Student: What surface of the target does this binder cover?

Tutor: It covers a patch of helix, strand and loop on a WYL domain-containing protein from Actinomycetes, where hydrophobic side chains lie among serines and acidic residues. The 85-residue minibinder rests its second and third helices there. All structures and binding outcomes here are computed, not measured.

Student: The target sequence is MPAIPESTKISLAQRLREHAKLKWPQLTAVDVRYRGQFAYVTGELTDGDQMPLMRLRYGGSAHRWGTAIYVASSNSYESQVWFSGSTEEAFDFVCDIHIGTITPKP

The starting binder is MRRLKRATERAIKELEGYSSKDSRQLHRWLKVLLKLINDWMAAHPGDEAALEYVTNAFKGFFGLMAKEYRNDPVPVDILMRLINA

In silico complex, binder last:
Amino acid sequence: MPAIPESTKISLAQRLREHAKLKWPQLTAVDVRYRGQFAYVTGELTDGDQMPLMRLRYGGSAHRWGTAIYVASSNSYESQVWFSGSTEEAFDFVCDIHIGTITPKP
Amino acid sequence: MRRLKRATERAIKELEGYSSKDSRQLHRWLKVLLKLINDWMAAHPGDEAALEYVTNAFKGFFGLMAKEYRNDPVPVDILMRLINA
Repeated sequence: MPAIPESTKISLAQRLREHAKLKWPQLTAVDVRYRGQFAYVTGELTDGDQMPLMRLRYGGSAHRWGTAIYVASSNSYESQVWFSGSTEEAFDFVCDIHIGTITPKP
Repeated sequence: MRRLKRATERAIKELEGYSSKDSRQLHRWLKVLLKLINDWMAAHPGDEAALEYVTNAFKGFFGLMAKEYRNDPVPVDILMRLINA
């Protein structure tokens, strides 16, 4: 599998950060860290806590990613799946699950 | 969410009878999702509004998954039943 191109890394991080600014006020930042063909997506909450959200696996182009959901009870990213939806749609799901009922800090 | 939990459990059991690549992949995913459902229910006992919110999030994600398995009617049929649970 080819490595993640640098332009692809920048594009993914920018897309997720911009999407979060529009939809997820509970988050003050989105951090994307890369290891091999994986992108690890973490959200920063308003109190500074870090929330692991999902791990993406590069699928060979900037718009094809597999998704594994962070499962806090096992502290792991579970069951990588390829799907035709966008990384923003996967991001919304993991945010719904992990932070959707969290009230932003006053 | 109890309805969704039971429907998910039935779907996992039903998928054990199928061997296609897409059915095996959905089986693995539903086991993860059941774990998330159980974790969520344990973390928010009696919080009906939060449980309803997360139930709707799961149903939306099942719709996204149904697009992924379009070549195999078994996983699609199971996902549609979960959406309507």

What does the first trial, L33M/V54M in the binder, do?

Tutor: Predicted binding is essentially unchanged. In helix 2, methionine 33 meets target F93 as leucine does. In helix 3, methionine 54 reaches target D96 and I97, which valine only grazes, while binder Y53 loses target T101. The starting design stays.

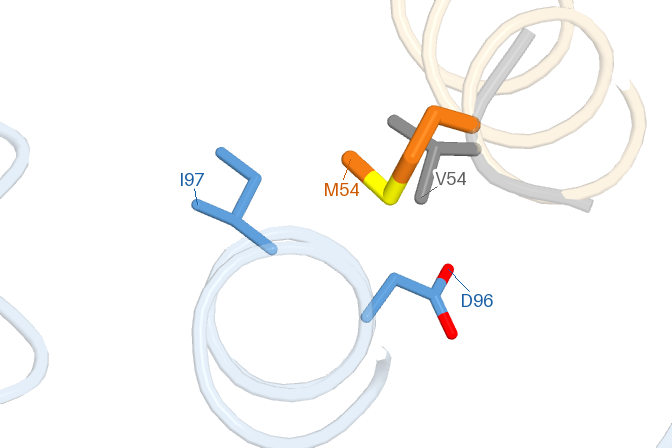
V54M beside target D96 and I97, with the old side chain gray, the new one orange and target residues blue. In every panel, a dashed line is a polar contact in that particular model; the text follows the consensus of the predictions, so the two can differ.

Student: What about W29A/Y53K?

Tutor: It comes out about level and is not kept. Tryptophan 29, in helix 2, spans target I69, S79 and V81; alanine retains only V81. In helix 3, lysine 53 trades tyrosine's packing and hydrogen bond to target D96 for a bond to the target's G100 backbone.

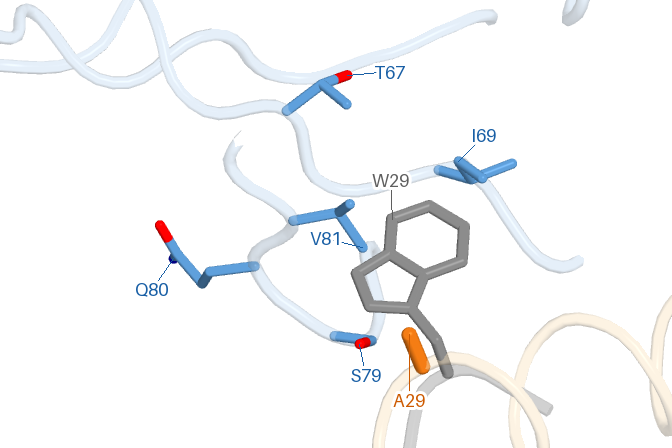
W29A with target I69, S79 and V81.

Student: How does A57L/Y69F fare?

Tutor: It comes out behind in the prediction. In helix 3, leucine 57 adds target I97 to alanine's contact with D96, while position 69 loses its faint touch on target V81. Binder L36, Y53 and L64 each lose a contact, so the extra bulk may disturb how the helices sit.

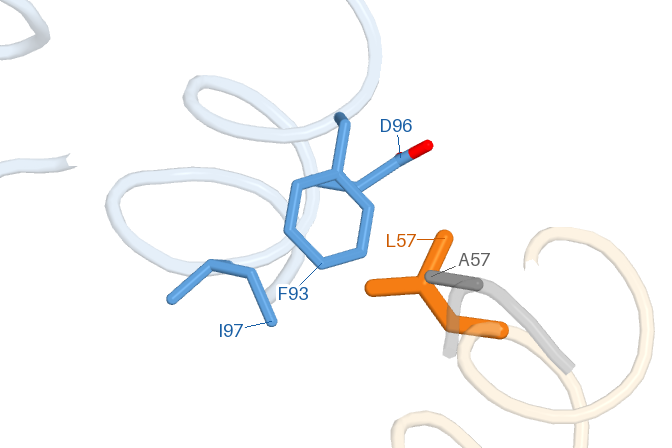
A57L with target F93, D96 and I97.

Student: And V32H, in helix 2?

Tutor: The calculation finds little difference, so valine stays. Histidine keeps target E78 but lets go of S79. Helix 3 gains contacts while binder K35 loses its salt bridge to target E78, among other shifts that may cancel out.

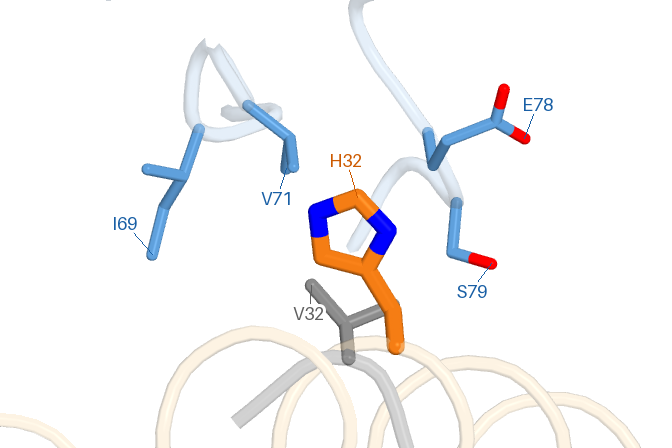
V32H with target E78 and S79.

Student: What happens with Y69V?

Tutor: Predicted binding stays about the same. Tyrosine only brushes target V81 and valine makes no lasting contact, suggesting that this position contributes little.

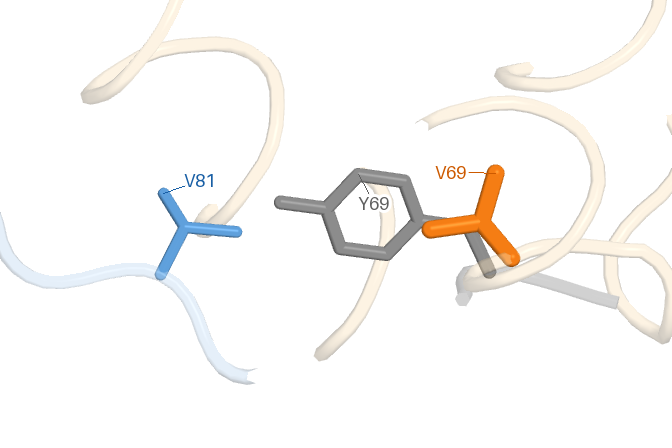
Y69V near target V81.

Student: And F61G, in helix 3?

Tutor: It comes out roughly even. Removing the ring nearly abolishes this position's contact with target F93. Binder W29 shifts from target I69 to F93, and binder M65 picks up target V81, which may compensate.

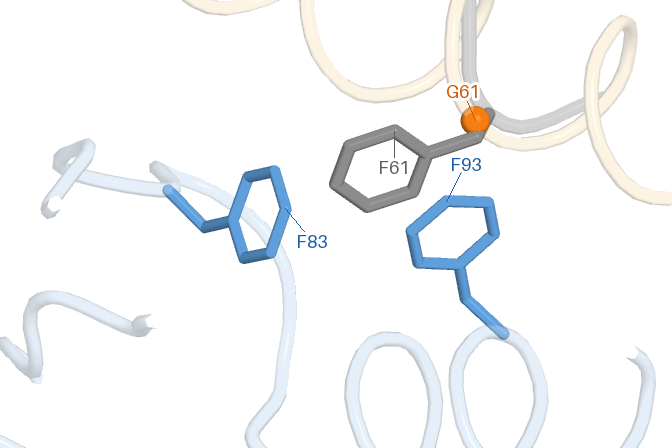
F61G with target F83 and F93.

Student: What does K35T/E68L do?

Tutor: The calculation has no real preference. Threonine 35, in helix 2, gives up the salt bridge to target E78. Leucine 68, in helix 3, still lies against target F83 but loses glutamate's hydrogen bond to the S84 backbone. Neither polar link seems essential here.

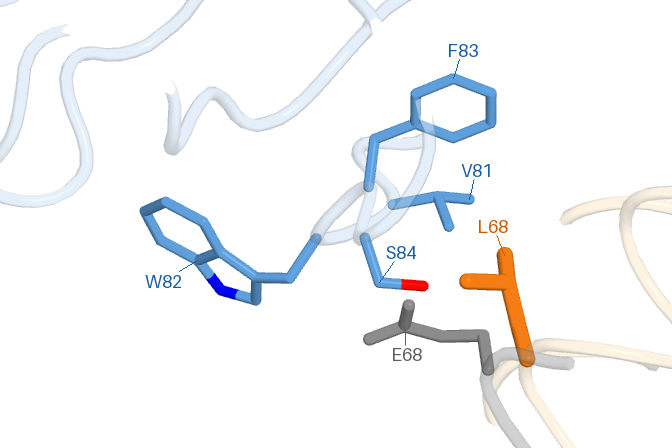
E68L with target W82, F83 and S84.

Student: How about D39K/F61L?

Tutor: It is strongly disfavored by the calculation. Beforehand, D39 in helix 2 hydrogen-bonds to target S73, and binder F61 rests on target F93. The variant cannot be placed reliably, so its contacts are unknown and neither mutation can be singled out.

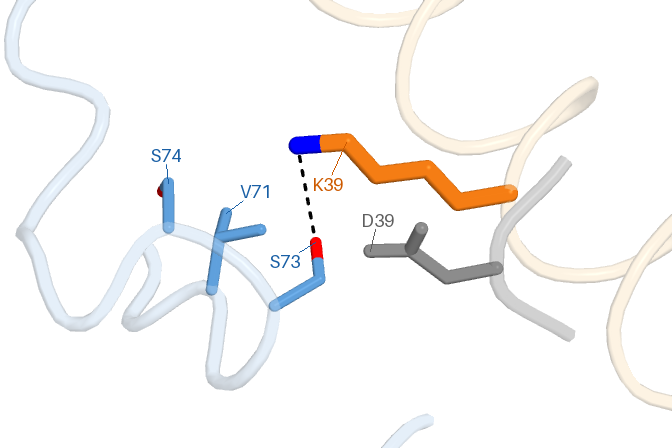
D39K with target V71, S73 and S74.

Student: And F61D alone?

Tutor: Predicted binding is sharply reduced, again with no dependable bound arrangement. Since glycine is tolerated here, losing the ring is not enough to explain it. More likely, a charged carboxylate is costly to bury beside target F93.

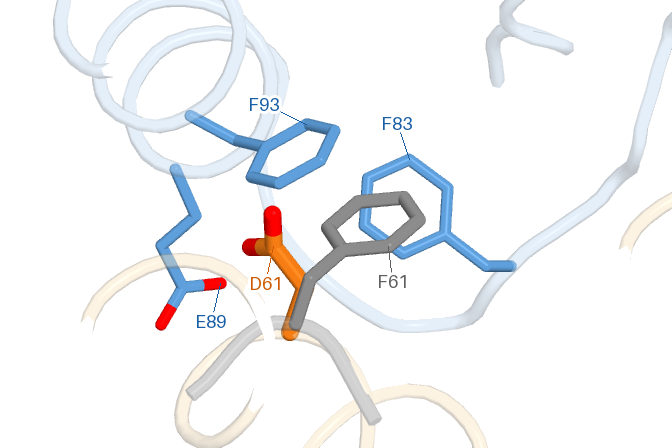
F61D, laid onto the earlier design's pose, with target F83, E89 and F93.

Student: What comes of W40E/K67V?

Tutor: It falls behind in the prediction, leaving the start as the best design so far. Tryptophan 40, in helix 2, bonds to the target's I97 backbone and leans on T101; lysine 67, in helix 3, skims target S84. The variant's placement is uncertain, though an acid near target I97 may be unwelcome.

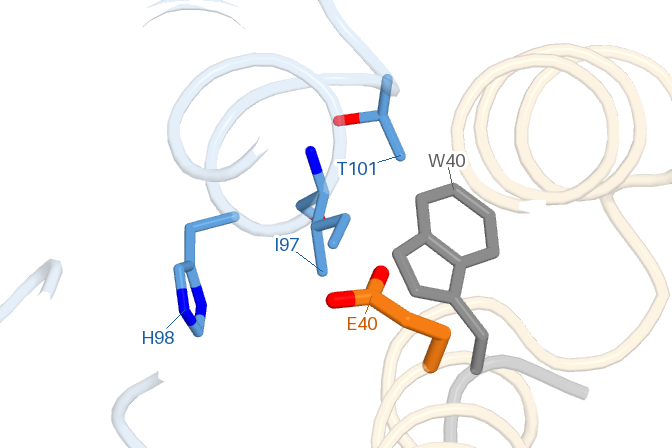
W40E with target I97, H98 and T101.

Student: And Q25D, in helix 2?

Tutor: Predicted binding is improved, making this the best design so far. Glutamine touches target V81, whereas aspartate has no stable contact in this model. Binder E68 gains a backbone hydrogen bond to target S84, and binder Y53 loses target T101. These contacts do not clearly explain the gain.

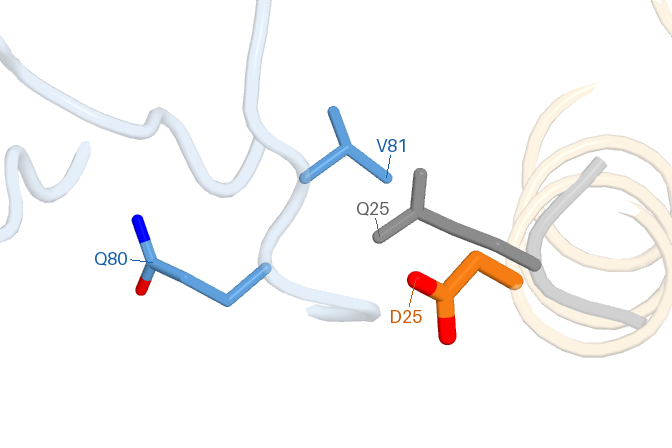
Q25D with target Q80 and V81.

Student: With D25 carried forward, what does W29A do?

Tutor: It comes out about level, so tryptophan stays. Alanine again keeps target V81 and loses I69 and S79. Binder R28 now reaches target S79, and binder L36 and W40 settle against target I97, perhaps making up the difference.

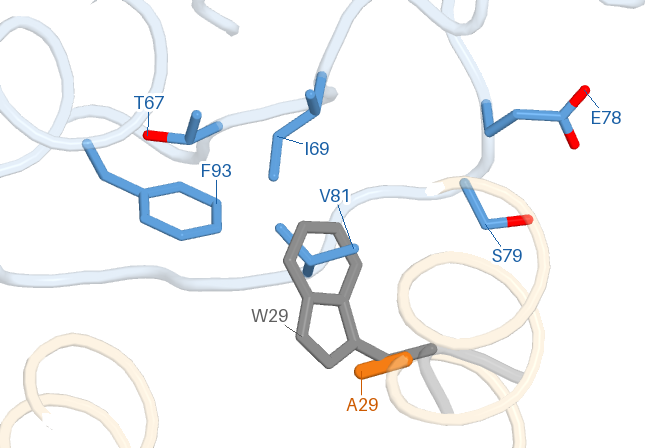
W29A with target I69, S79, V81 and F93.

Student: And W29A/Y53K on this background?

Tutor: This time the pair is disfavored by the calculation. Alanine hardly reaches target V81, and lysine only grazes target D96 and G100, without tyrosine's hydrogen bond. Since W29A alone is neutral, Y53K appears costly in its company. The same pair is tolerated in the starting design, so that cost depends on context.

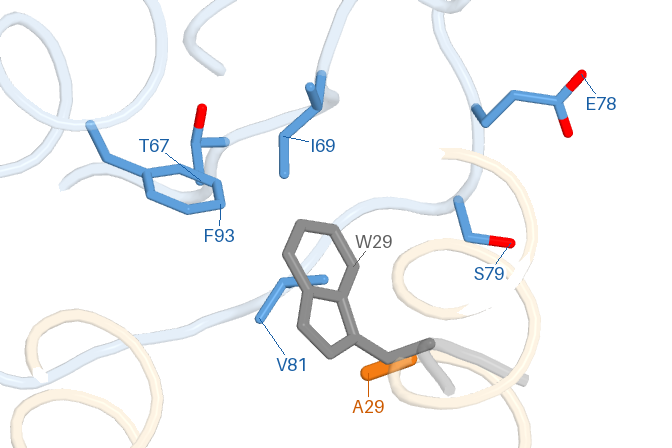
W29A with target T67, I69, S79 and V81.

Student: How does L33V/K67Y compare?

Tutor: Predicted binding hardly moves, and neither mutation is kept. The shorter valine loses leucine's slight touch on target I69, while tyrosine lies against target S84 as lysine does.

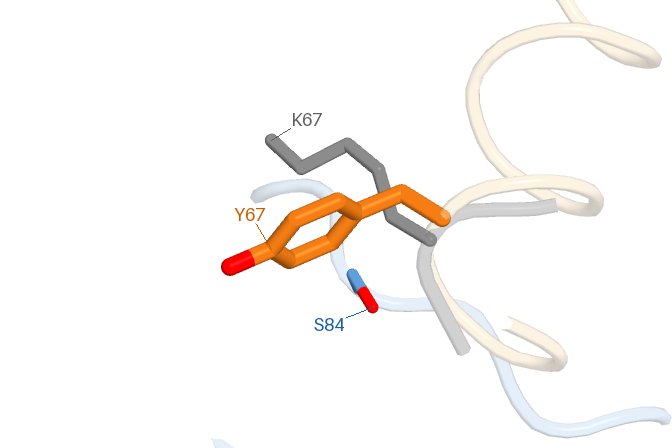
K67Y beside target S84.

Student: What about F58I/L64V, both in helix 3?

Tutor: Predicted binding is reduced. Isoleucine 58 holds target I97 but loses F93. Valine 64 loses leucine's packing against target F83 and E89, along with a backbone hydrogen bond to S84. These smaller, beta-branched residues probably lack reach and suit a helix less well, though their effects cannot be separated.

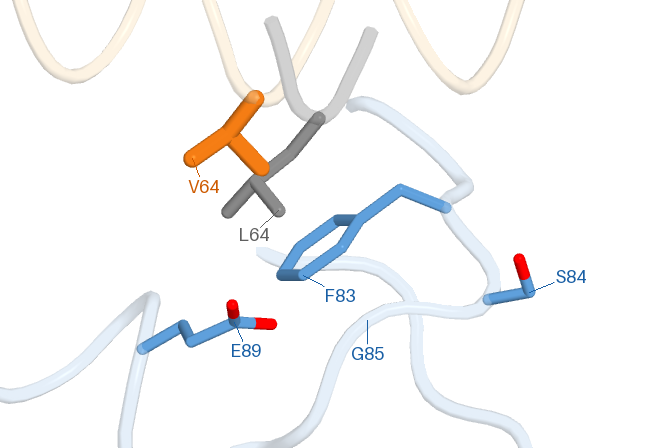
L64V with target F83, S84 and E89.

Student: And W40V/E68Q?

Tutor: It comes out ahead in the prediction and becomes the best design so far. Valine 40 gives up tryptophan's hydrogen bond to target I97 and contact with T101, while neighboring binder D39 engages target S73 more closely. Glutamine 68 loses a salt bridge to target R64 but bonds to the backbones of target W82 and S84. Its amide can donate as well as accept hydrogen bonds, which may suit that loop, but either mutation could account for the gain.

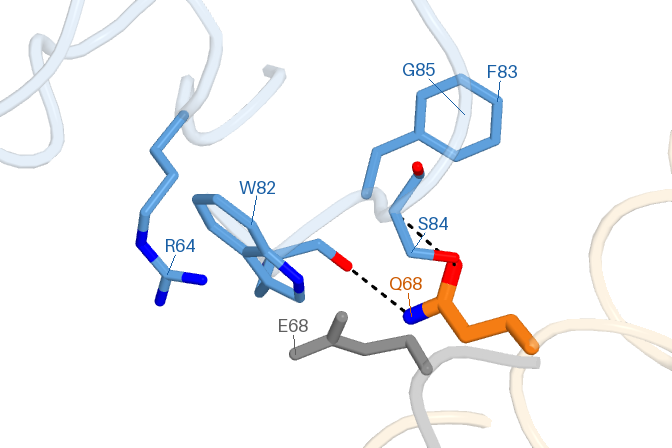
E68Q with target R64, W82, F83 and S84.

Student: What does L36A/V54G do from there?

Tutor: The prediction is about even, and the pair is set aside. Alanine 36, in helix 2, loses leucine's firm contact with target I69 and V71, while position 54 is marginal before and after. Binder V32 gains target I69, possibly filling in.

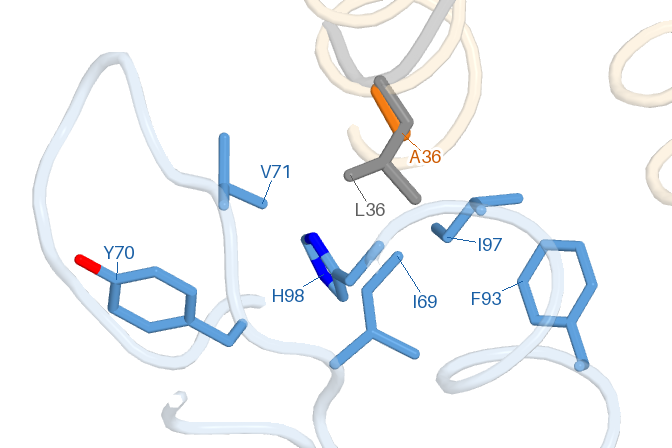
L36A with target I69, V71 and I97.

Student: And D39F/F61V?

Tutor: It comes out far behind in the prediction. Phenylalanine 39 touches target I102 but cannot make aspartate's hydrogen bonds to target A72 and S73. Valine 61 keeps target F93 and loses F83. Losing the polar anchor is a plausible cause, but the lost packing may matter too.

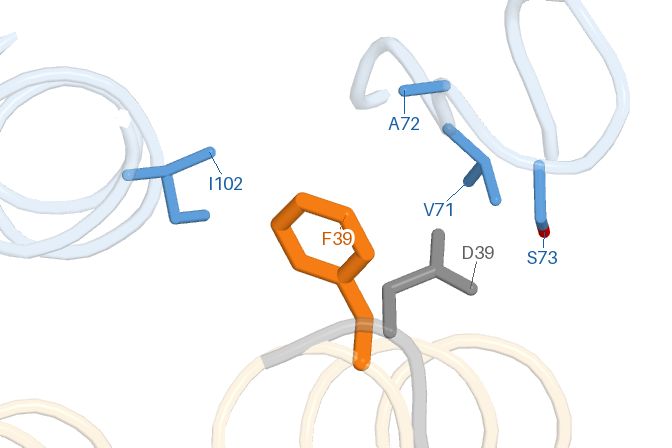
D39F with target A72, S73 and I102.

Student: How does M65L/K67V fare?

Tutor: It is favored by the calculation, and both mutations are kept. In helix 3, leucine 65 settles against target F83, where methionine has no steady partner. Position 67 makes no lasting contact either way. Added hydrophobic packing is a reasonable explanation, though no trial isolates it.

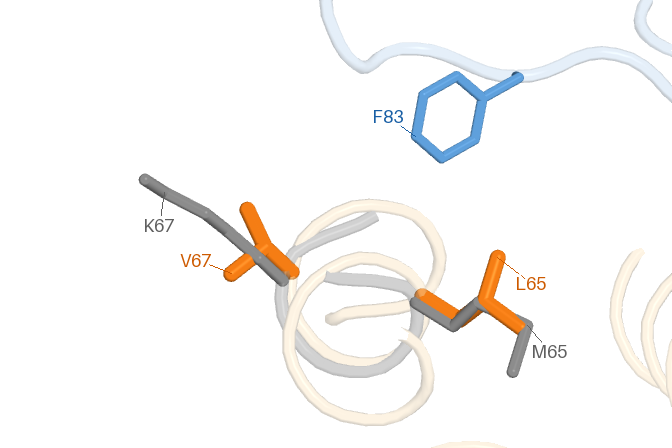
M65L/K67V with target F83.

Student: Which design is best overall?

Tutor: The one carrying Q25D/W40V/M65L/K67V/E68Q. It comes out far ahead of the start in the prediction, with a confidently modelled interface. Its sequence is MRRLKRATERAIKELEGYSSKDSRDLHRWLKVLLKLINDVMAAHPGDEAALEYVTNAFKGFFGLLAVQYRNDPVPVDILMRLINA

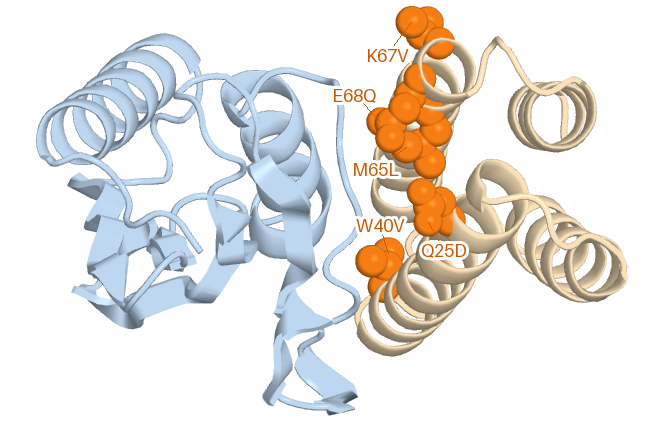
The whole final complex, with the target pale blue, the binder pale orange and side chains that differ from the start as orange spheres.

Student: So what does this target want from a binder?

Tutor: The predictions favor a hydrophobic face on helix 3, with binder F58, F61, L64 and L65 covering target F83, F93 and I97. Around it they favor hydrogen-bonding side chains: aspartate 39 for target S73, tyrosine 53 for target D96, and glutamine 68 for the target loop from W82 to S84. Aspartate is preferred to glutamine at 25, for unclear reasons. Binder W29, K35 and L36 cover the target's strands but tolerate smaller residues in some settings.

The clearest thing to avoid is an acid at binder position 61. The calculation also disfavors paired mutations that replace D39 and F61, shorten 58 and 64, enlarge 57 or put an acid at 40, although the blame within each pair remains uncertain.